The starting design was a nanobody set against a CdiI immunity protein domain-containing protein from Nocardiopsis.

Target: MEHPTMEELSDIEEAFGIYLHQDWTIDGNTLEEVFHENDGFEGFRIGVKKGARLLIDSELTELELEKLIAGSWGVGYEPEVEGFENWRSALREIVRLCEAYDQEA

Starting nanobody: QVQLVESGGGLVQPGGSLRLSCAASGSIDRIVFMGWYRQAPGEQRESVASMDRNGVARYADSVKGRFTISRDNAKNTVALQMNSLKPEDTAVYYCHALAIVGGRYEHYWGQGTQVTVSS

Predicted starting complex, target first:
Amino acid sequence: MEHPTMEELSDIEEAFGIYLHQDWTIDGNTLEEVFHENDGFEGFRIGVKKGARLLIDSELTELELEKLIAGSWGVGYEPEVEGFENWRSALREIVRLCEAYDQEA
Amino acid sequence: QVQLVESGGGLVQPGGSLRLSCAASGSIDRIVFMGWYRQAPGEQRESVASMDRNGVARYADSVKGRFTISRDNAKNTVALQMNSLKPEDTAVYYCHALAIVGGRYEHYWGQGTQVTVSS
């Protein structure tokens, strides 16, 4: 199984950096609020859904996801603090939120 | 191609210190994070310490306060200073990197170096 490319993950990296940074609660109190109440996030939705699915389906361990997302990408959102078991749990919620929005089209 | 070259390791008494080093070479677009895993006989390989490209270090609970990871960005090198070594630290230590090579995320592993803590 091929690993993701940098290009395939570029939208999710950028969106997470903008909306889930160290002070992310200024944009909302939950993932749902951040994603639904920020018009700028809508432009990333397709790329975020794609990137989230690639990470969910990847062979990266949960520790490696933390090193990538919280570490290298500098994301401040902490899934376990926010009630998710791990990053994959949060990423699945993100996919669900993106899919719910797509069904309105 | 990308290679991780490890050095260090050896035999040391309990309470002693060792320093491991690992240099990444080859055509690398970006190192995402780099660090160390270890594997004792009959055990699963476990993460020991890592450093991401922003310089943030992470450690396994069992080594916090005793081990320190450091990085030399100019040389794509990480080092692991291991102090107050215990028999439980005996393992083969592997350098590991997640890197972007040819535009793709890829894992790289060193060949491993033995660390033995024994009287």

Residues are numbered sequentially along each chain, without an antibody scheme. The nanobody's CDR3 loop lay along the target's N-terminal stretch, from Glu2 to Leu9. CDR1, CDR2 and nearby framework residues faced a target helix bearing Glu64, Lys67, Gly71 and Ser72. All structures and binding changes here were computed, not measured.

## Step 1: Arg58→Phe

Arg58, in CDR2, rested against the target's Lys67. Replacing it with Phe was predicted to impair binding. The variant could not be placed reliably, leaving the cause unclear.

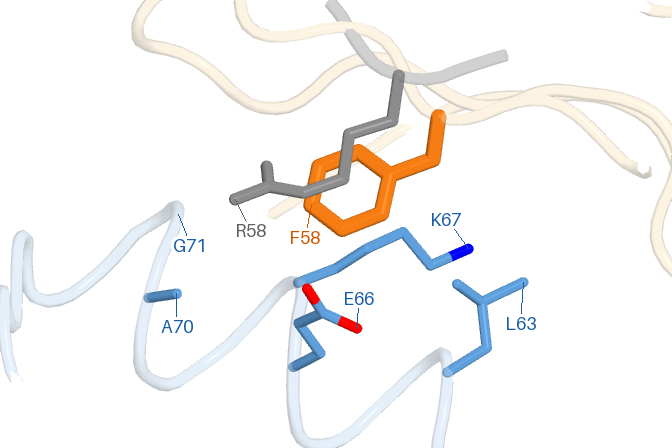
Arg58→Phe near target Glu66 and Lys67, with the old side chain gray, the new one orange and target residues blue. These views use one predicted model apiece and draw its polar contacts as dashes; the text follows the consensus of the predictions, so the two can differ.

## Step 2: Phe33→Val + Arg104→Asn

Phe33 in CDR1 lay against target Glu64 and Lys67, while Arg104 in CDR3 formed a salt bridge with Glu2 and hydrogen-bonded to the His3 backbone. The variant was expected to be a much weaker binder, and its position was uncertain. Lost aromatic surface, lost charge pairing or both could be responsible.

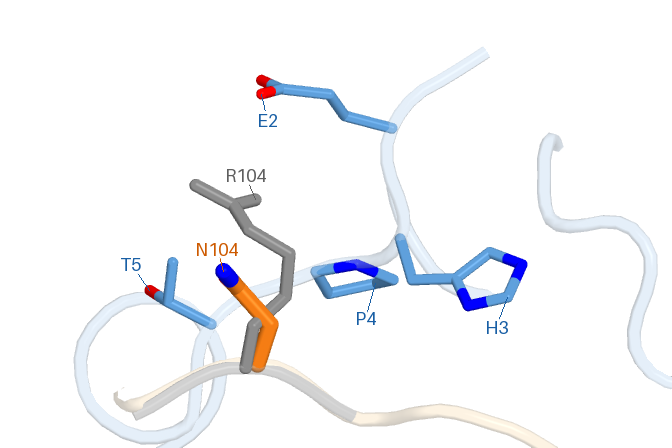
Arg104→Asn overlaid on the parent's pose, near target Glu2 and His3.

## Step 3: Ile100→Val + Tyr105→Phe

In CDR3, Ile100 touched target Met6. Tyr105 nestled among Thr5, Met6, Leu9 and Leu68, its backbone hydrogen-bonding to His3 and Pro4. Trimming a methyl group from one and a hydroxyl from the other was predicted to impair binding severely. No dependable arrangement emerged, and the two effects could not be separated.

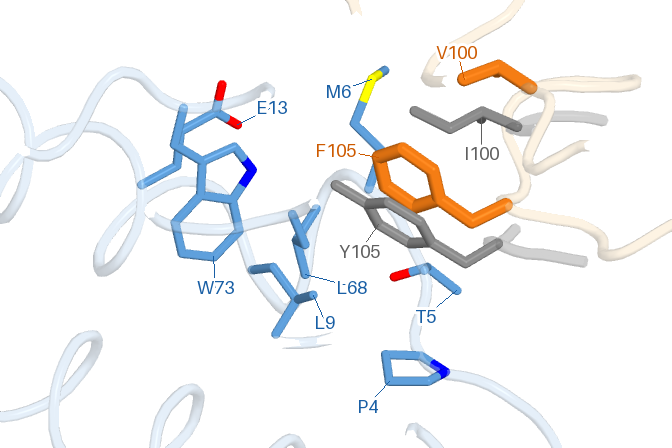
Ile100→Val + Tyr105→Phe overlaid on the parent's pose, near target Met6, Leu9 and Leu68.

## Step 4: Ile100→Val

This time only Ile100, the neighbor of target Met6, changed. Affinity was expected to fall sharply, and the model found no convincing fit. Valine may be too short to cover the methionine. Since this replacement sufficed, the previous step said little about Tyr105's hydroxyl.

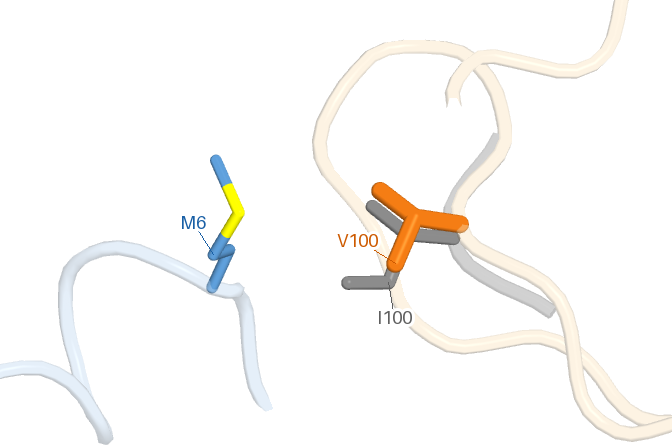
Ile100→Val overlaid on the parent's pose, beside target Met6.

## Step 5: Asn54→Gln + Arg58→Lys

Asn54 in CDR2 hydrogen-bonded to the backbone of target Gly71 and Ser72, and Arg58 leaned on Lys67. These conservative replacements were predicted to impair binding greatly, with no trustworthy placement. Glutamine's extra length might misalign the amide, though the lysine could also have contributed.

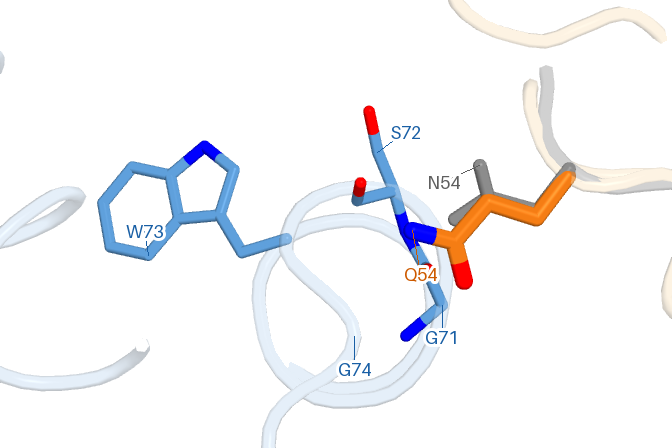
Asn54→Gln overlaid on the parent's pose, near target Gly71 and Ser72.

## Step 6: Val32→Thr + His107→Asp

Val32 in CDR1 only grazed target Leu68 and Ser72, as His107 in CDR3 did His3, Leu60 and Glu64. The pair was expected to enhance affinity and became the parent sequence.

Thr32 remained peripheral, while Asp107 hydrogen-bonded to target His3. That bond may have outweighed Asp107's closeness to the like-charged Glu64 and the loss of framework Tyr37's bond to that glutamate, but neither replacement was tested alone.

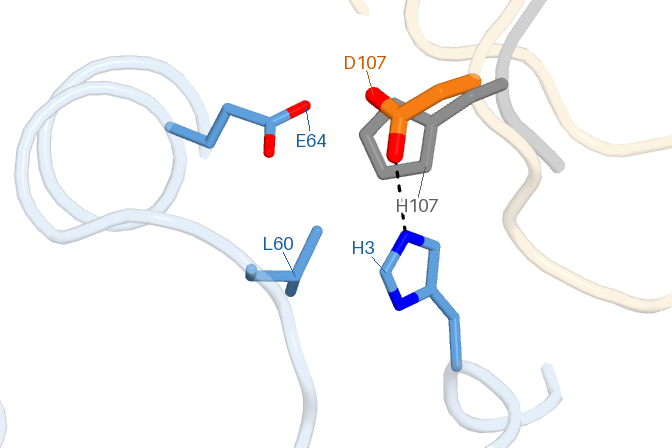
His107→Asp near target His3, Leu60 and Glu64.

## Step 7: Arg58→Phe

In the new parent, Arg58 formed a salt bridge with target Glu66. Here phenylalanine was predicted to improve binding, and it was carried forward.

The ring settled against target Lys67, whose long hydrocarbon stem suits a nonpolar partner. The nanobody's Ser50 gained a hydrogen bond to Lys67, and its Asp52 traded contact with Gly71 for a bond to the Ser72 backbone. The reversal from step 1 suggests that the ring's value depended on the surrounding sequence.

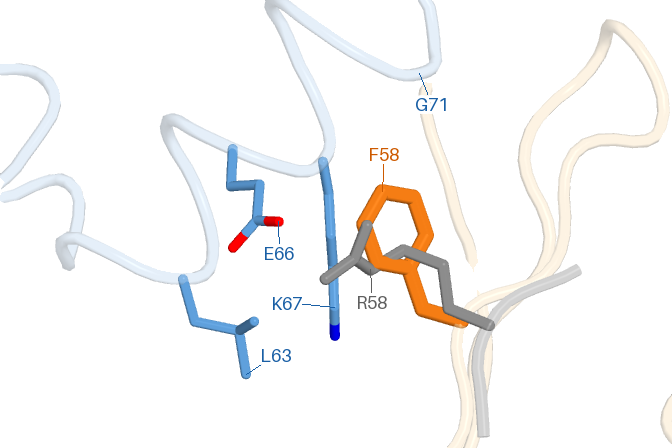
Arg58→Phe near target Leu63, Glu66, Lys67 and Gly71.

## Step 8: Gly103→Tyr

Gly103 in CDR3 made a backbone-to-backbone hydrogen bond with target Met6. With tyrosine there, the nanobody was expected to be a far weaker binder and had no well-defined position. Glycine probably allowed a close approach or a backbone bend that a bulky residue could not.

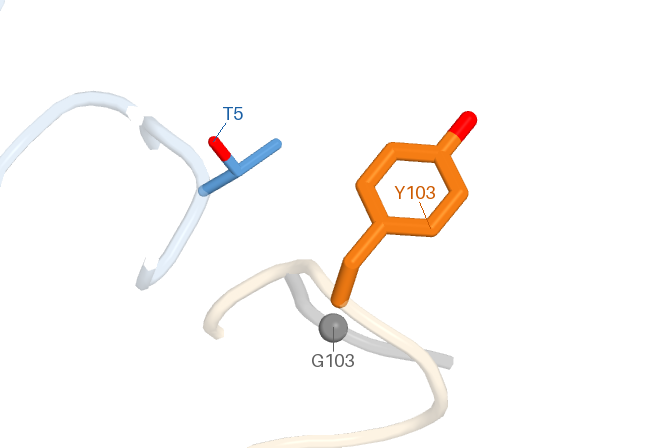
Gly103→Tyr beside target Thr5.

## Step 9: Asp52→Ala + Arg53→Asp

In CDR2, Asp52 bonded to the backbone of target Ser72, while Arg53 had no consistent partner. Together the replacements were predicted to improve binding, giving a new parent sequence.

Ala52 fitted against target Gly71 and Ser72, and Asp53 hydrogen-bonded to Ser72, although the nanobody's Asn54 lost its bond there. In CDR1, Arg30 gained a salt bridge with target Glu13, and Thr32 and Phe33 reached Leu68. A snugger seat across the helix may explain the gain.

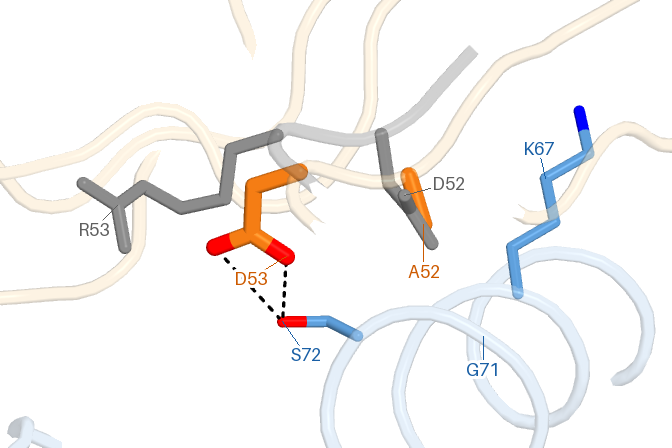
Asp52→Ala + Arg53→Asp near target Lys67, Gly71 and Ser72.

## Step 10: Tyr105→Ser + Asp107→Arg

Tyr105 sat among target Met6, Leu9 and Leu68, and Asp107 bonded to His3 near Glu64. The changes were expected to reduce affinity greatly, and the complex was poorly defined. Serine would leave the hydrophobic patch uncovered, possibly masking any benefit from a positive charge near Glu64.

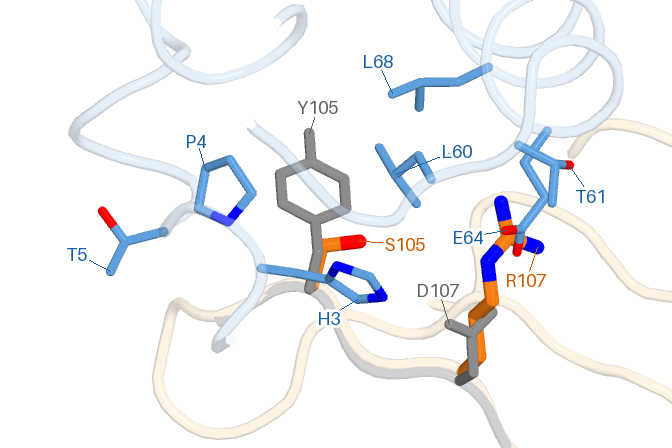
Tyr105→Ser + Asp107→Arg overlaid on the parent's pose, near target His3, Glu64 and Leu68.

## Step 11: Thr32→Asn + Phe58→Arg

Thr32 touched target Leu68, and Phe58 lay across Glu66, Lys67 and Gly71. Predicted binding was essentially unchanged, so the parent stayed.

Asn32 kept the Leu68 contact and added a hydrogen bond to target Ser72. Arg58 paired with Glu66, while the nanobody's Ser50 lost its bond to Lys67. Gains and losses may have balanced.

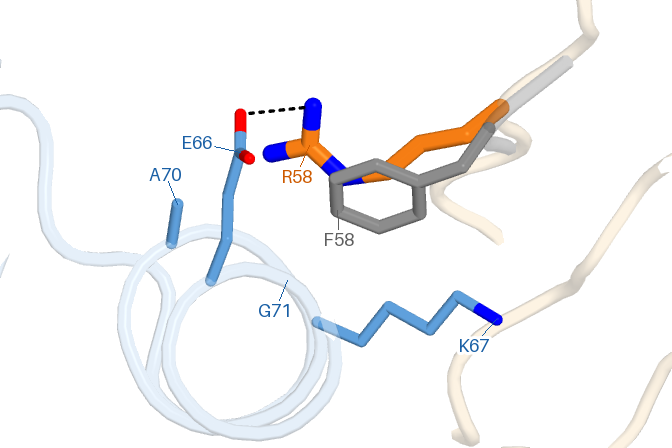
Phe58→Arg near target Glu66, Lys67, Ala70 and Gly71.

## Step 12: Ser50→Thr + Tyr105→Arg

Ser50 in CDR2 hydrogen-bonded to target Lys67, while Tyr105 covered the patch around Leu9. A large loss of affinity was predicted, with no reliable binding geometry. Threonine could crowd the lysine, and arginine would bring charge into nonpolar surroundings.

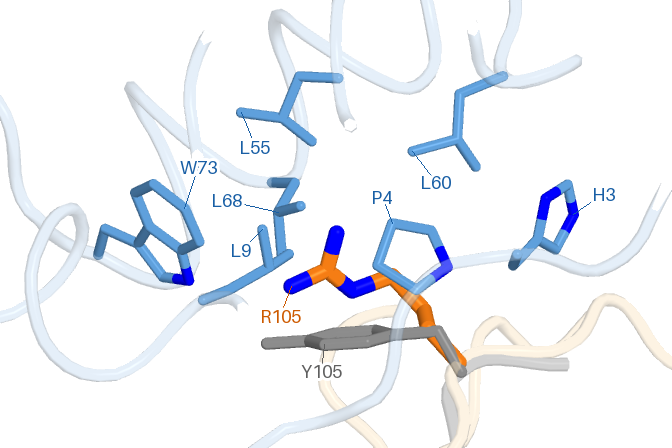
Tyr105→Arg overlaid on the parent's pose, near target Pro4, Leu9 and Leu68.

## Step 13: Ala52→Asp + Phe58→Arg

Ala52 sat against target Gly71 and Ser72, and Phe58 against Glu66, Lys67 and Gly71. Restoring both original residues was expected to leave affinity about the same, and the parent was kept.

Asp52 touched target Gly71, while Arg58 only skimmed the helix. The nanobody's Asn54 regained its bond to Ser72, but its Arg30 lost the bridge to Glu13. Neither Ala52 nor Phe58 appeared indispensable.

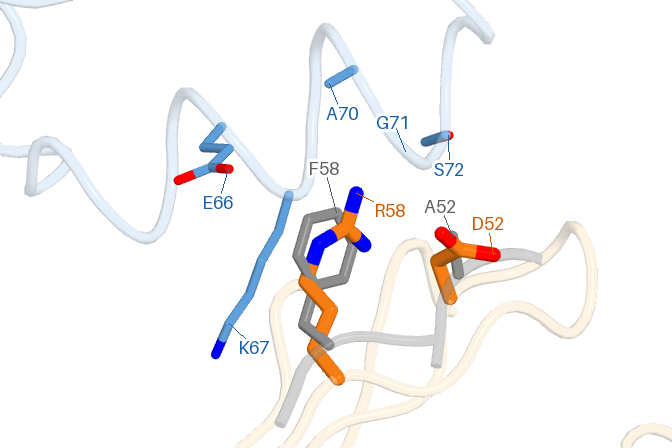
Ala52→Asp + Phe58→Arg near target Glu66, Lys67, Gly71 and Ser72.

## Step 14: Tyr105→Arg

Tyr105, in contact with target Thr5, Met6, Leu9 and Leu68, was now replaced alone. Arginine was predicted to impair binding drastically, again without a credible fit. A flexible, charged chain probably suited this nonpolar site poorly, which could account for step 12 without implicating Thr50.

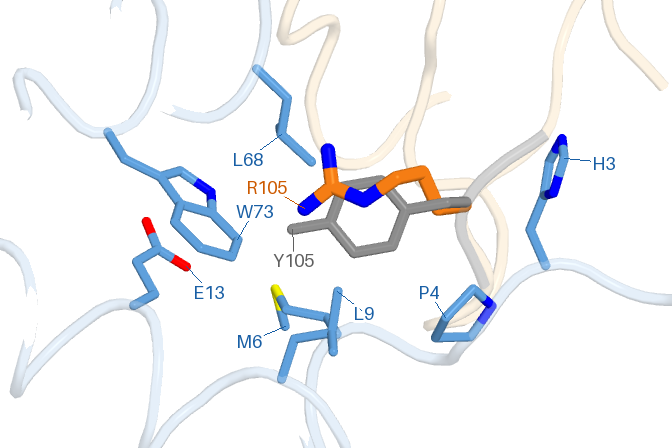
Tyr105→Arg overlaid on the parent's pose, near target Met6, Leu9, Leu68 and Trp73.

## Step 15: Phe58→Glu + His96→Tyr

Phe58 covered target Glu66, Lys67 and Gly71, and His96 in CDR3 hydrogen-bonded to Glu64. This combination was expected to be a much weaker binder.

Tyr96 kept the bond and pressed against Glu64. Glu58 lost the ring's contacts and placed negative charge beside target Glu66, and the nanobody's Ser50 lost its bond to Lys67. Repulsion was the likelier cause, though it was not isolated.

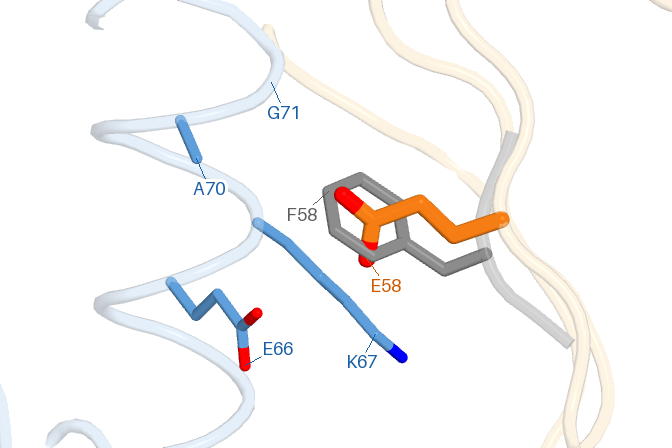
Phe58→Glu near target Glu66 and Lys67.

## Step 16: Tyr105→His

Tyr105 combined a backbone hydrogen bond to target Pro4 with contacts to Thr5, Met6, Leu9 and Leu68. Histidine was expected to reduce affinity steeply. The backbone bond survived but those contacts vanished, suggesting that a smaller, more polar ring could not fill the site.

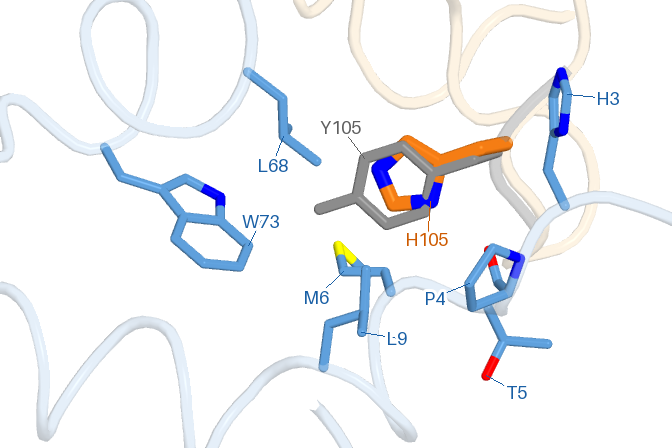
Tyr105→His near target Pro4, Met6, Leu9 and Leu68.

## What this target wants

The best design came from step 9 and carried Val32→Thr + Asp52→Ala + Arg53→Asp + Arg58→Phe + His107→Asp. It was predicted to bind far better than the start, with a confidently modelled interface.

Final nanobody: QVQLVESGGGLVQPGGSLRLSCAASGSIDRITFMGWYRQAPGEQRESVASMADNGVAFYADSVKGRFTISRDNAKNTVALQMNSLKPEDTAVYYCHALAIVGGRYEDYWGQGTQVTVSS

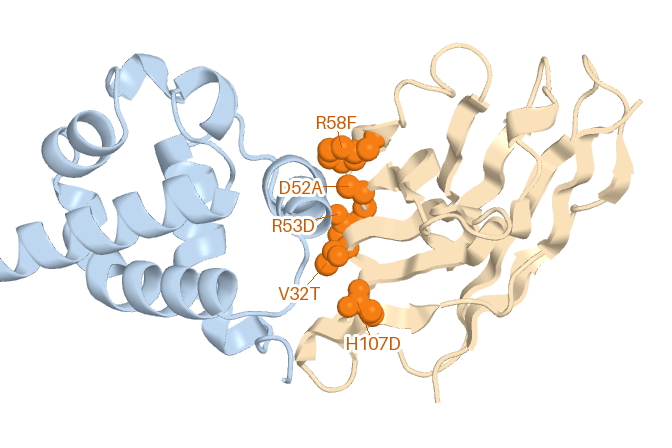
The final complex, with the target pale blue, the nanobody pale orange and side chains that differ from the start as orange spheres.

The predictions favored preserving CDR3's grip on the target's N-terminus: Tyr105's large ring among Met6, Leu9 and Leu68, Ile100's full length against Met6, and Gly103 for close backbone pairing. Smaller or charged residues at 105, valine at 100 and bulk at 103 were disfavored.

Along the target's helix, the favored design set Phe33 and Phe58 against Lys67, with Ser47 and Ser50 as hydrogen-bond partners, and compact Ala52, Asp53 and Asn54 around Gly71 and Ser72. Position 58 also tolerated arginine, but negative charge there, beside target Glu66, looked best avoided. At the edges, the modelled interface paired the nanobody's Arg104 and Arg30 with target Glu2 and Glu13, and its Asp107 with target His3, though none of these was tested alone.